Mutating a nanobody against a HIT domain-containing protein

The target is a HIT domain-containing protein from the Microgenomates group.

Target sequence: MESCVFCKIAAGSLPAEKVYEDDEMIVIPDKNPAAAIHLLFISKSHGEEFHSVDPGKLARMLGKVREKIAELKMAYRVAMNGMGATLVSNHLHIHLLEKVSADRPV

Starting nanobody, numbered sequentially rather than by an antibody scheme: QVQLVESGGGLVQAGGSLRLSCAASGFTLSPIIMAWYRQAPGKEREWVAAIRKDESNTKYADSVKGRFTISRDNAKNTVYLQMNSLKPEDTAVYYCYVLRTRLYWGQGTQVTVSA

All structures and binding effects described here are predicted by computation, and none has been measured in a laboratory.

1. The first mutation is Y97L in the nanobody's CDR3, where Tyr97 rests against the target's Ile37 and Leu72. It is predicted to stabilize the complex greatly, and the variant becomes the parent sequence. Leu97 keeps only Ile37, while the nanobody's Arg52 gains a salt bridge to target Glu17. A smaller, wholly nonpolar side chain probably fits this hydrophobic spot more comfortably.

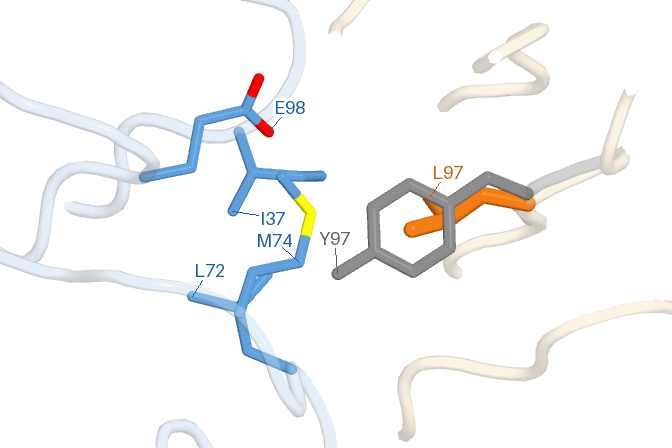
Y97L near target Ile37, Leu72, Met74 and Glu98, with the old side chain gray, the new one orange and target residues blue. Each close-up shows one of several predicted models, with close polar atoms joined by dashes; a bond that most other predictions lack is treated as absent in the text.

2. L97G removes the side chain that meets target Ile37. The modelled interface deteriorates, so Leu97 stays. Gly97 makes no lasting contact, and the nanobody's Trp105 loses its hydrogen bond to the backbone of target Leu72. Glycine likely leaves a gap.

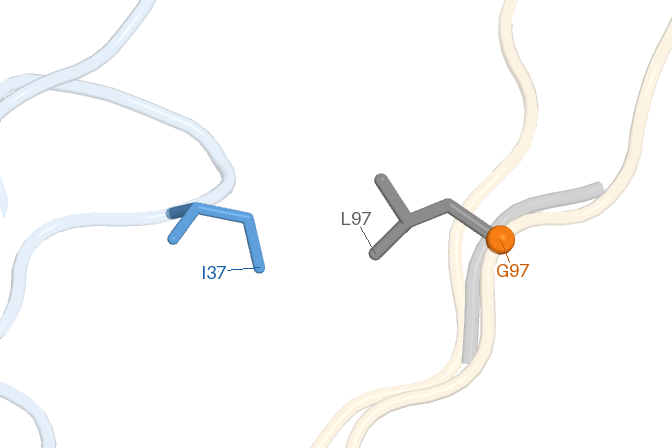
L97G beside target Ile37.

3. This step combines I32N, R100N and T101Y. In CDR1, Ile32 lies against target Glu17, Val19 and Pro29; in CDR3, Arg100 hydrogen-bonds to the target's Lys18 backbone, and Thr101's backbone to target Lys68. The set is predicted to destabilize the complex severely and is dropped. Tyr101 adds contacts with target Tyr20 and Lys64, but Asn32 retains only Val19, which Asn100 merely grazes. Those losses may outweigh the gains, though no single mutation can be blamed.

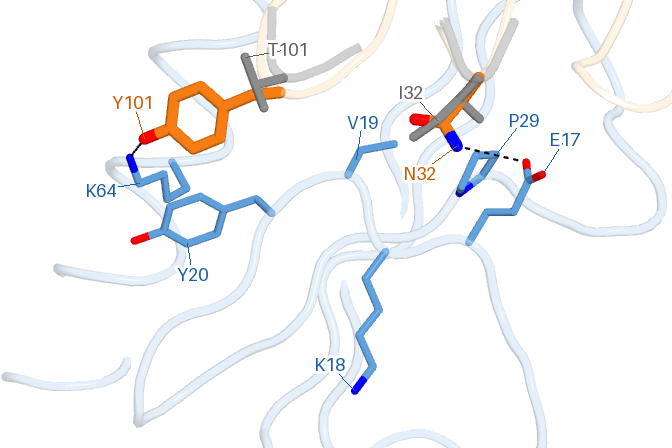
I32N and T101Y amid target Glu17, Val19, Tyr20, Pro29 and Lys64.

4. Next come I33L, R52Y and L103F. Ile33 (CDR1) touches target Pro29 and Ile37. Arg52 (CDR2) engages target Glu17, Pro29 and the Asp30 backbone. Leu103 (CDR3) sits against target Ile37, Glu71 and Leu72. The modelled interface holds about level, and the parent sequence stands. Leu33 loses Pro29 and Tyr52 only skims the surface, while Phe103 also reaches target Leu39, so the effects may cancel.

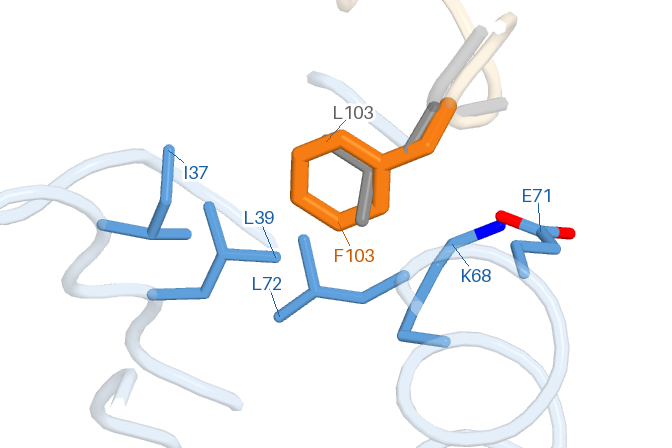
L103F among target Ile37, Leu39, Glu71 and Leu72.

5. R100K replaces the arginine that hydrogen-bonds to the target's Lys18 backbone. Predicted stability is essentially unchanged, and Arg100 remains. Lys100 loses that bond and just brushes target Val19, suggesting that the bond is dispensable when the side chain stays long and positive.

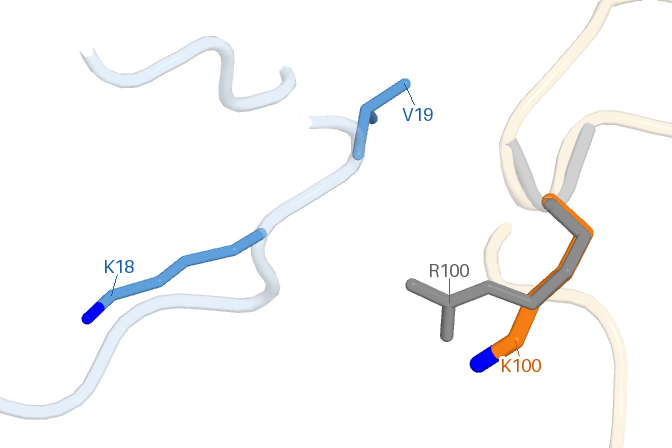
R100K near target Lys18 and Val19.

6. I33D, K53R and L103R alter two hydrophobic contacts, Ile33 with target Pro29 and Ile37, and Leu103 with target Ile37, Glu71 and Leu72, along with CDR2's Lys53, which lightly touches target Glu17. Together they are predicted to destabilize the complex drastically and are discarded. The variant cannot be placed reliably, so its contacts are unknown. The cost of burying charges near Ile37 is a plausible cause.

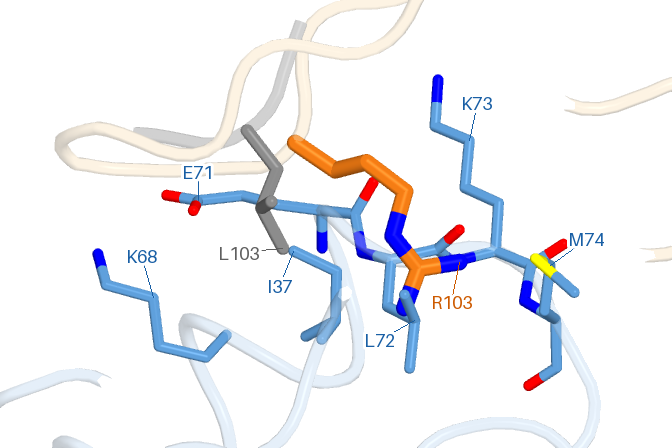
L103R, overlaid on the parent sequence's pose, near target Ile37, Glu71 and Leu72.

7. L97I exchanges the leucine touching target Ile37 for its isomer. The modelled interface deteriorates sharply, and leucine is kept. Ile97 holds no stable contact with the target. Since even glycine costs less, lost contact is probably only part of the reason: branching next to the backbone may fit badly here.

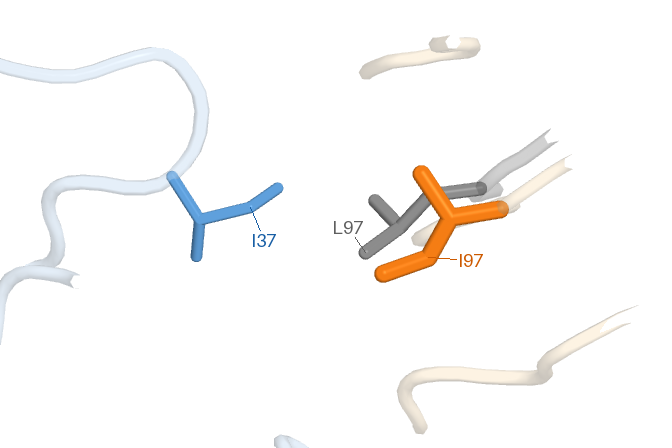
L97I beside target Ile37.

8. R52N, L97F and R102N arrive together. Arg52 engages target Glu17, Pro29 and Asp30, Leu97 meets Ile37, and CDR3's Arg102 forms a salt bridge with target Glu71. A large destabilization is predicted, and none is retained. Asn52 only grazes target Lys31 and Pro33, and Asn102 offers Glu71 a hydrogen bond instead. Phe97 still meets Ile37, but the nanobody's Leu103 no longer does. Both crowding and lost charge pairing could contribute.

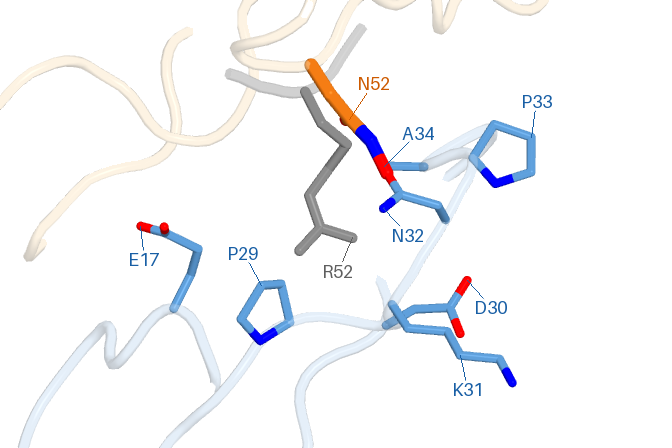
R52N near target Glu17 and the stretch from Pro29 to Ala34.

9. L103A shortens the side chain lying against target Ile37, Glu71 and Leu72. This is predicted to destabilize the complex, so the parent sequence is unchanged. Ala103 keeps Leu72 and Glu71, including a backbone hydrogen bond to the latter, but both it and the nanobody's Leu97 lose Ile37. The position seems to need more hydrophobic bulk.

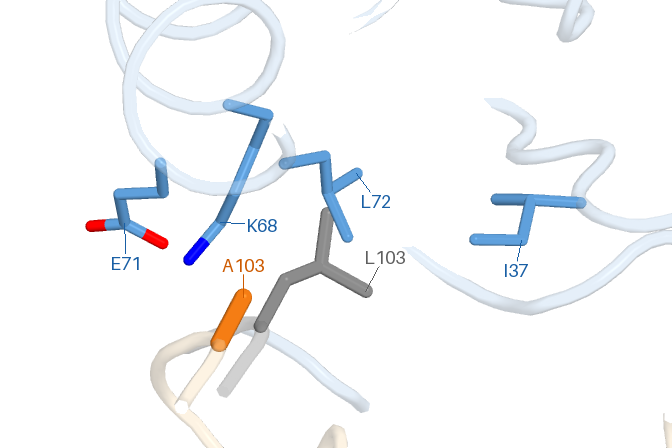
L103A among target Ile37, Lys68, Glu71 and Leu72.

10. R52F, T101R and L103I change Arg52, which engages target Glu17, Pro29 and Asp30; Thr101, whose backbone bonds to target Lys68; and Leu103, which meets target Ile37, Glu71 and Leu72. The modelled interface improves, and all three enter the parent sequence. Arg101 and Ile103 keep their predecessors' partners, while Phe52 settles against target Pro33. The nanobody's Lys59 gains target Asn32 and Pro33, and its Ile33 shifts from Pro29 to Ala36. A better fit along this target loop may help, but this step cannot divide the credit.

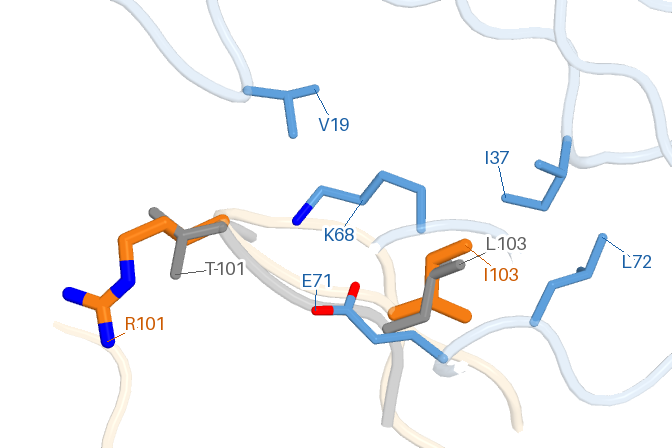
L103I and T101R near target Val19, Ile37, Lys68, Glu71 and Leu72.

11. A35F enlarges the nanobody's Ala35, a CDR1 residue in faint contact with target Ala36. The mutation is predicted to destabilize the complex strongly and is rejected. Phe35 reaches target Ala36 and Ile37, but the nanobody's Ile33 and Tyr37 lose Ala36. The ring probably wedges into an already close fit.

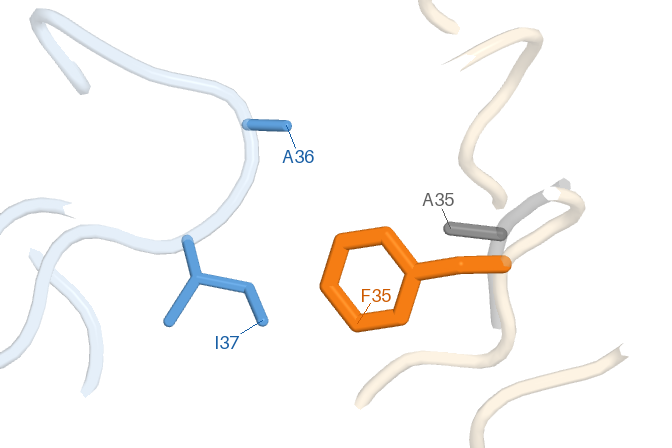
A35F beside target Ala36 and Ile37.

12. I103L restores leucine where Ile103 meets target Ile37, Glu71 and Leu72. The modelled interface deteriorates, so Ile103 stays and earns some credit for step 10. Leu103 has the same partners, so local contacts do not explain the difference. The nanobody's Ile33 and Tyr37 lose target Ala36, hinting at a shift in how the nanobody sits.

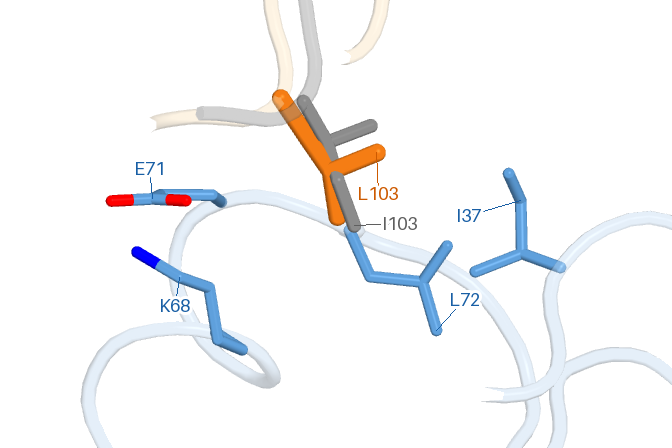
I103L among target Ile37, Lys68, Glu71 and Leu72.

13. L97V, R100G and R102Q affect Leu97's contact with target Ile37, Arg102's salt bridge with Glu71, and Arg100, which now pairs with target Glu17 as well as bonding to Lys18. The modelled interface deteriorates greatly, and the set is dropped. Val97 hardly reaches Ile37, Gly100 loses both partners, and Gln102 touches Glu71 without a salt bridge. Any of these losses could matter.

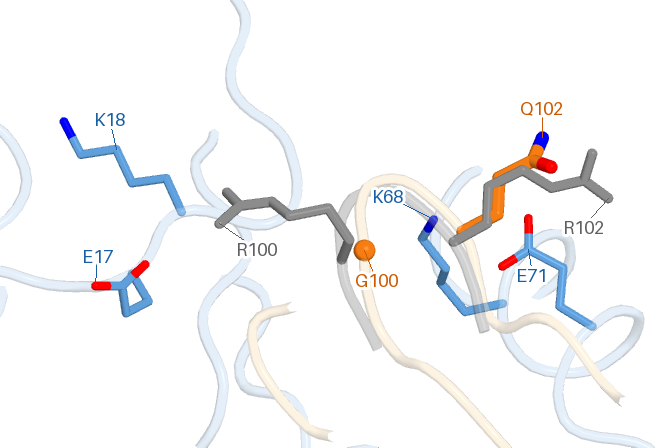
R102Q and R100G near target Glu17, Lys18, Lys68 and Glu71.

14. F52W enlarges the ring resting on target Pro33. No appreciable change in stability is predicted, and Phe52 remains. Trp52 meets the same proline, which apparently accepts either aromatic face.

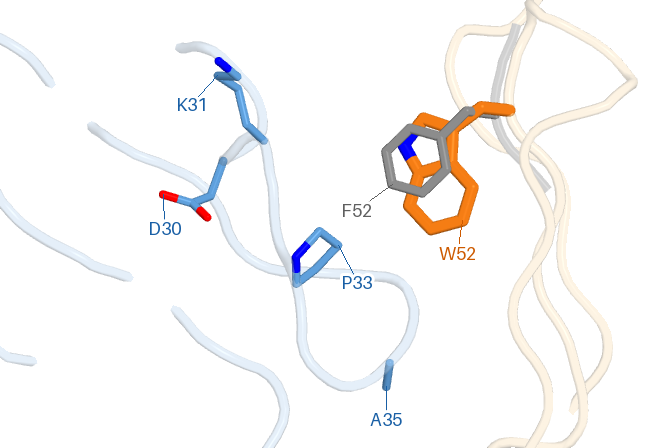
F52W near target Asp30, Lys31, Pro33 and Ala35.

15. L99I, R100W and I103L all fall in CDR3. Leu99 touches target Val19 and Ile37, Arg100 holds Glu17 and Lys18, and Ile103 meets Ile37, Glu71 and Leu72. The trio is predicted to destabilize the complex markedly and is not kept. Ile99 preserves its contacts, but Trp100 only brushes Val19, and Leu103 loses Ile37. I103L is unfavorable alone, and losing the arginine may add to the cost.

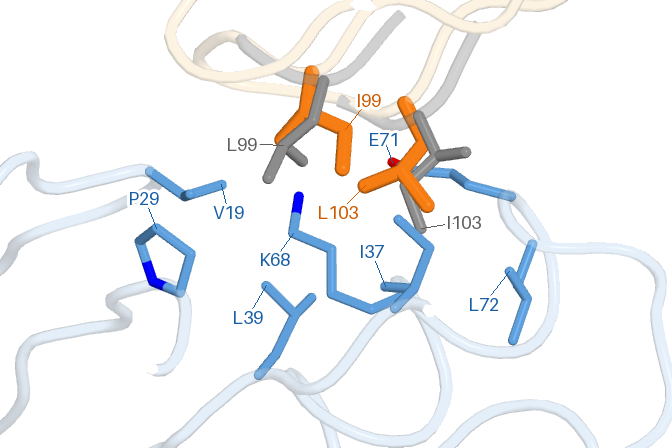
I103L and L99I among target Val19, Ile37, Glu71 and Leu72.

16. R101F replaces a residue that bonds to target Lys68 through its backbone. The modelled interface neither improves nor deteriorates noticeably, so Arg101 stays. Phe101 keeps the bond, which likely explains the tolerance. The nanobody's Arg100 loses its salt bridge to target Glu17 at no evident cost.

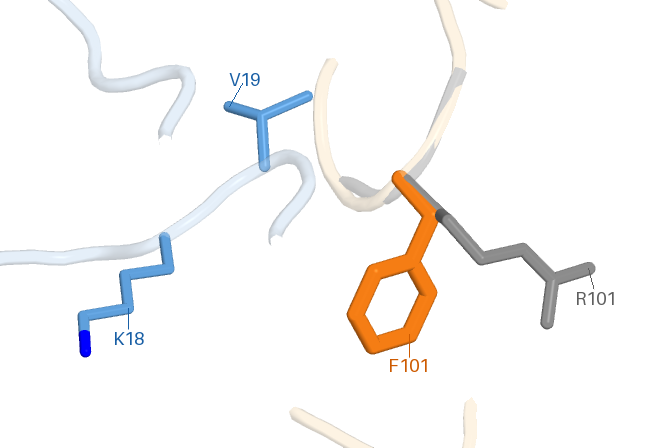
R101F near target Lys18 and Val19.

17. L97Y, R101T and I103L return three starting residues, replacing Leu97 against target Ile37, Arg101 bonded to Lys68, and Ile103 against Ile37, Glu71 and Leu72. The complex is predicted to be much less stable, and the parent sequence stands. Tyr97 and Thr101 keep those contacts, but Leu103 loses Ile37. Steps 1 and 12 point to positions 97 and 103 as the likely causes.

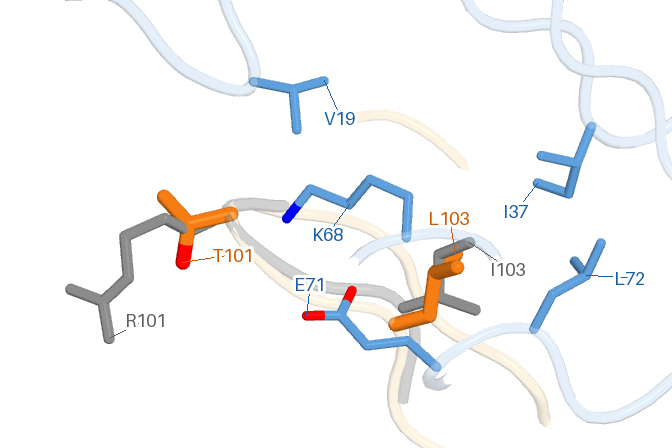
I103L and R101T near target Val19, Ile37, Lys68, Glu71 and Leu72.

18. R100V replaces the arginine that engages target Glu17 and the Lys18 backbone. The modelled interface deteriorates, and Arg100 is retained. Val100 loses both partners and only skims target Val19. Because lysine is tolerated in step 5, length or positive charge probably matters more than either particular bond.

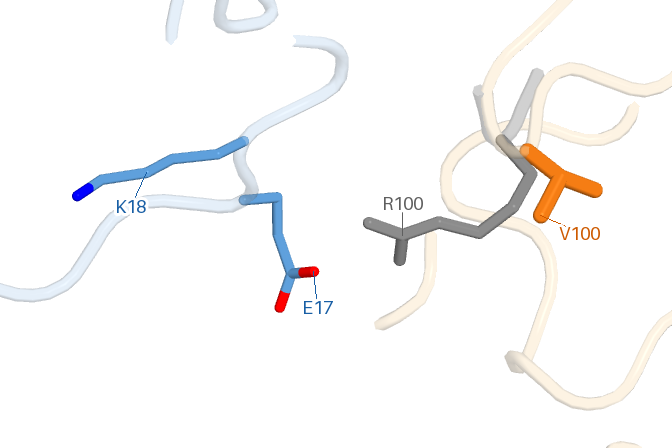
R100V near target Glu17 and Lys18.

The best design comes from step 10. It carries R52F, Y97L, T101R and L103I, and is predicted to form a far more stable complex than the starting nanobody.

Final sequence: QVQLVESGGGLVQAGGSLRLSCAASGFTLSPIIMAWYRQAPGKEREWVAAIFKDESNTKYADSVKGRFTISRDNAKNTVYLQMNSLKPEDTAVYYCLVLRRRIYWGQGTQVTVSA

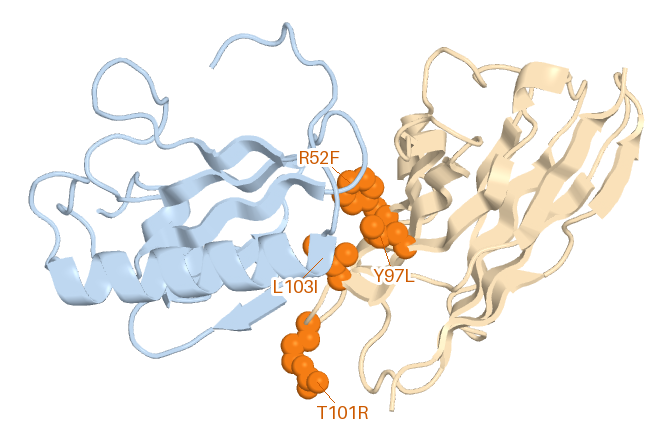
The whole final complex, with the target pale blue, the nanobody pale orange and side chains that differ from the start as orange spheres.

The predictions favor a binder that covers the target's Val19, Ile37 and Leu72 with closely fitted hydrophobic side chains. Shape matters most clearly at nanobody position 97, which prefers leucine, and 103, where isoleucine does better than leucine. Leu99, Ile32 and Ile33 extend this nonpolar surface, and framework Tyr37 and Trp105 contact target Met74, although none is tested alone.

At the edges, the models favor a long, positive residue at nanobody position 100, near target Glu17, and accept phenylalanine or tryptophan at 52, against Pro33. Arg102 pairs with target Glu71, but its own contribution is not isolated. Position 101 bonds through its backbone and appears permissive.

The predictions argue against bulk at nanobody position 35, against glycine, isoleucine or tyrosine at 97, against alanine at 103 and against valine at 100. Less certainly, they also disfavor charges facing the target's Ile37.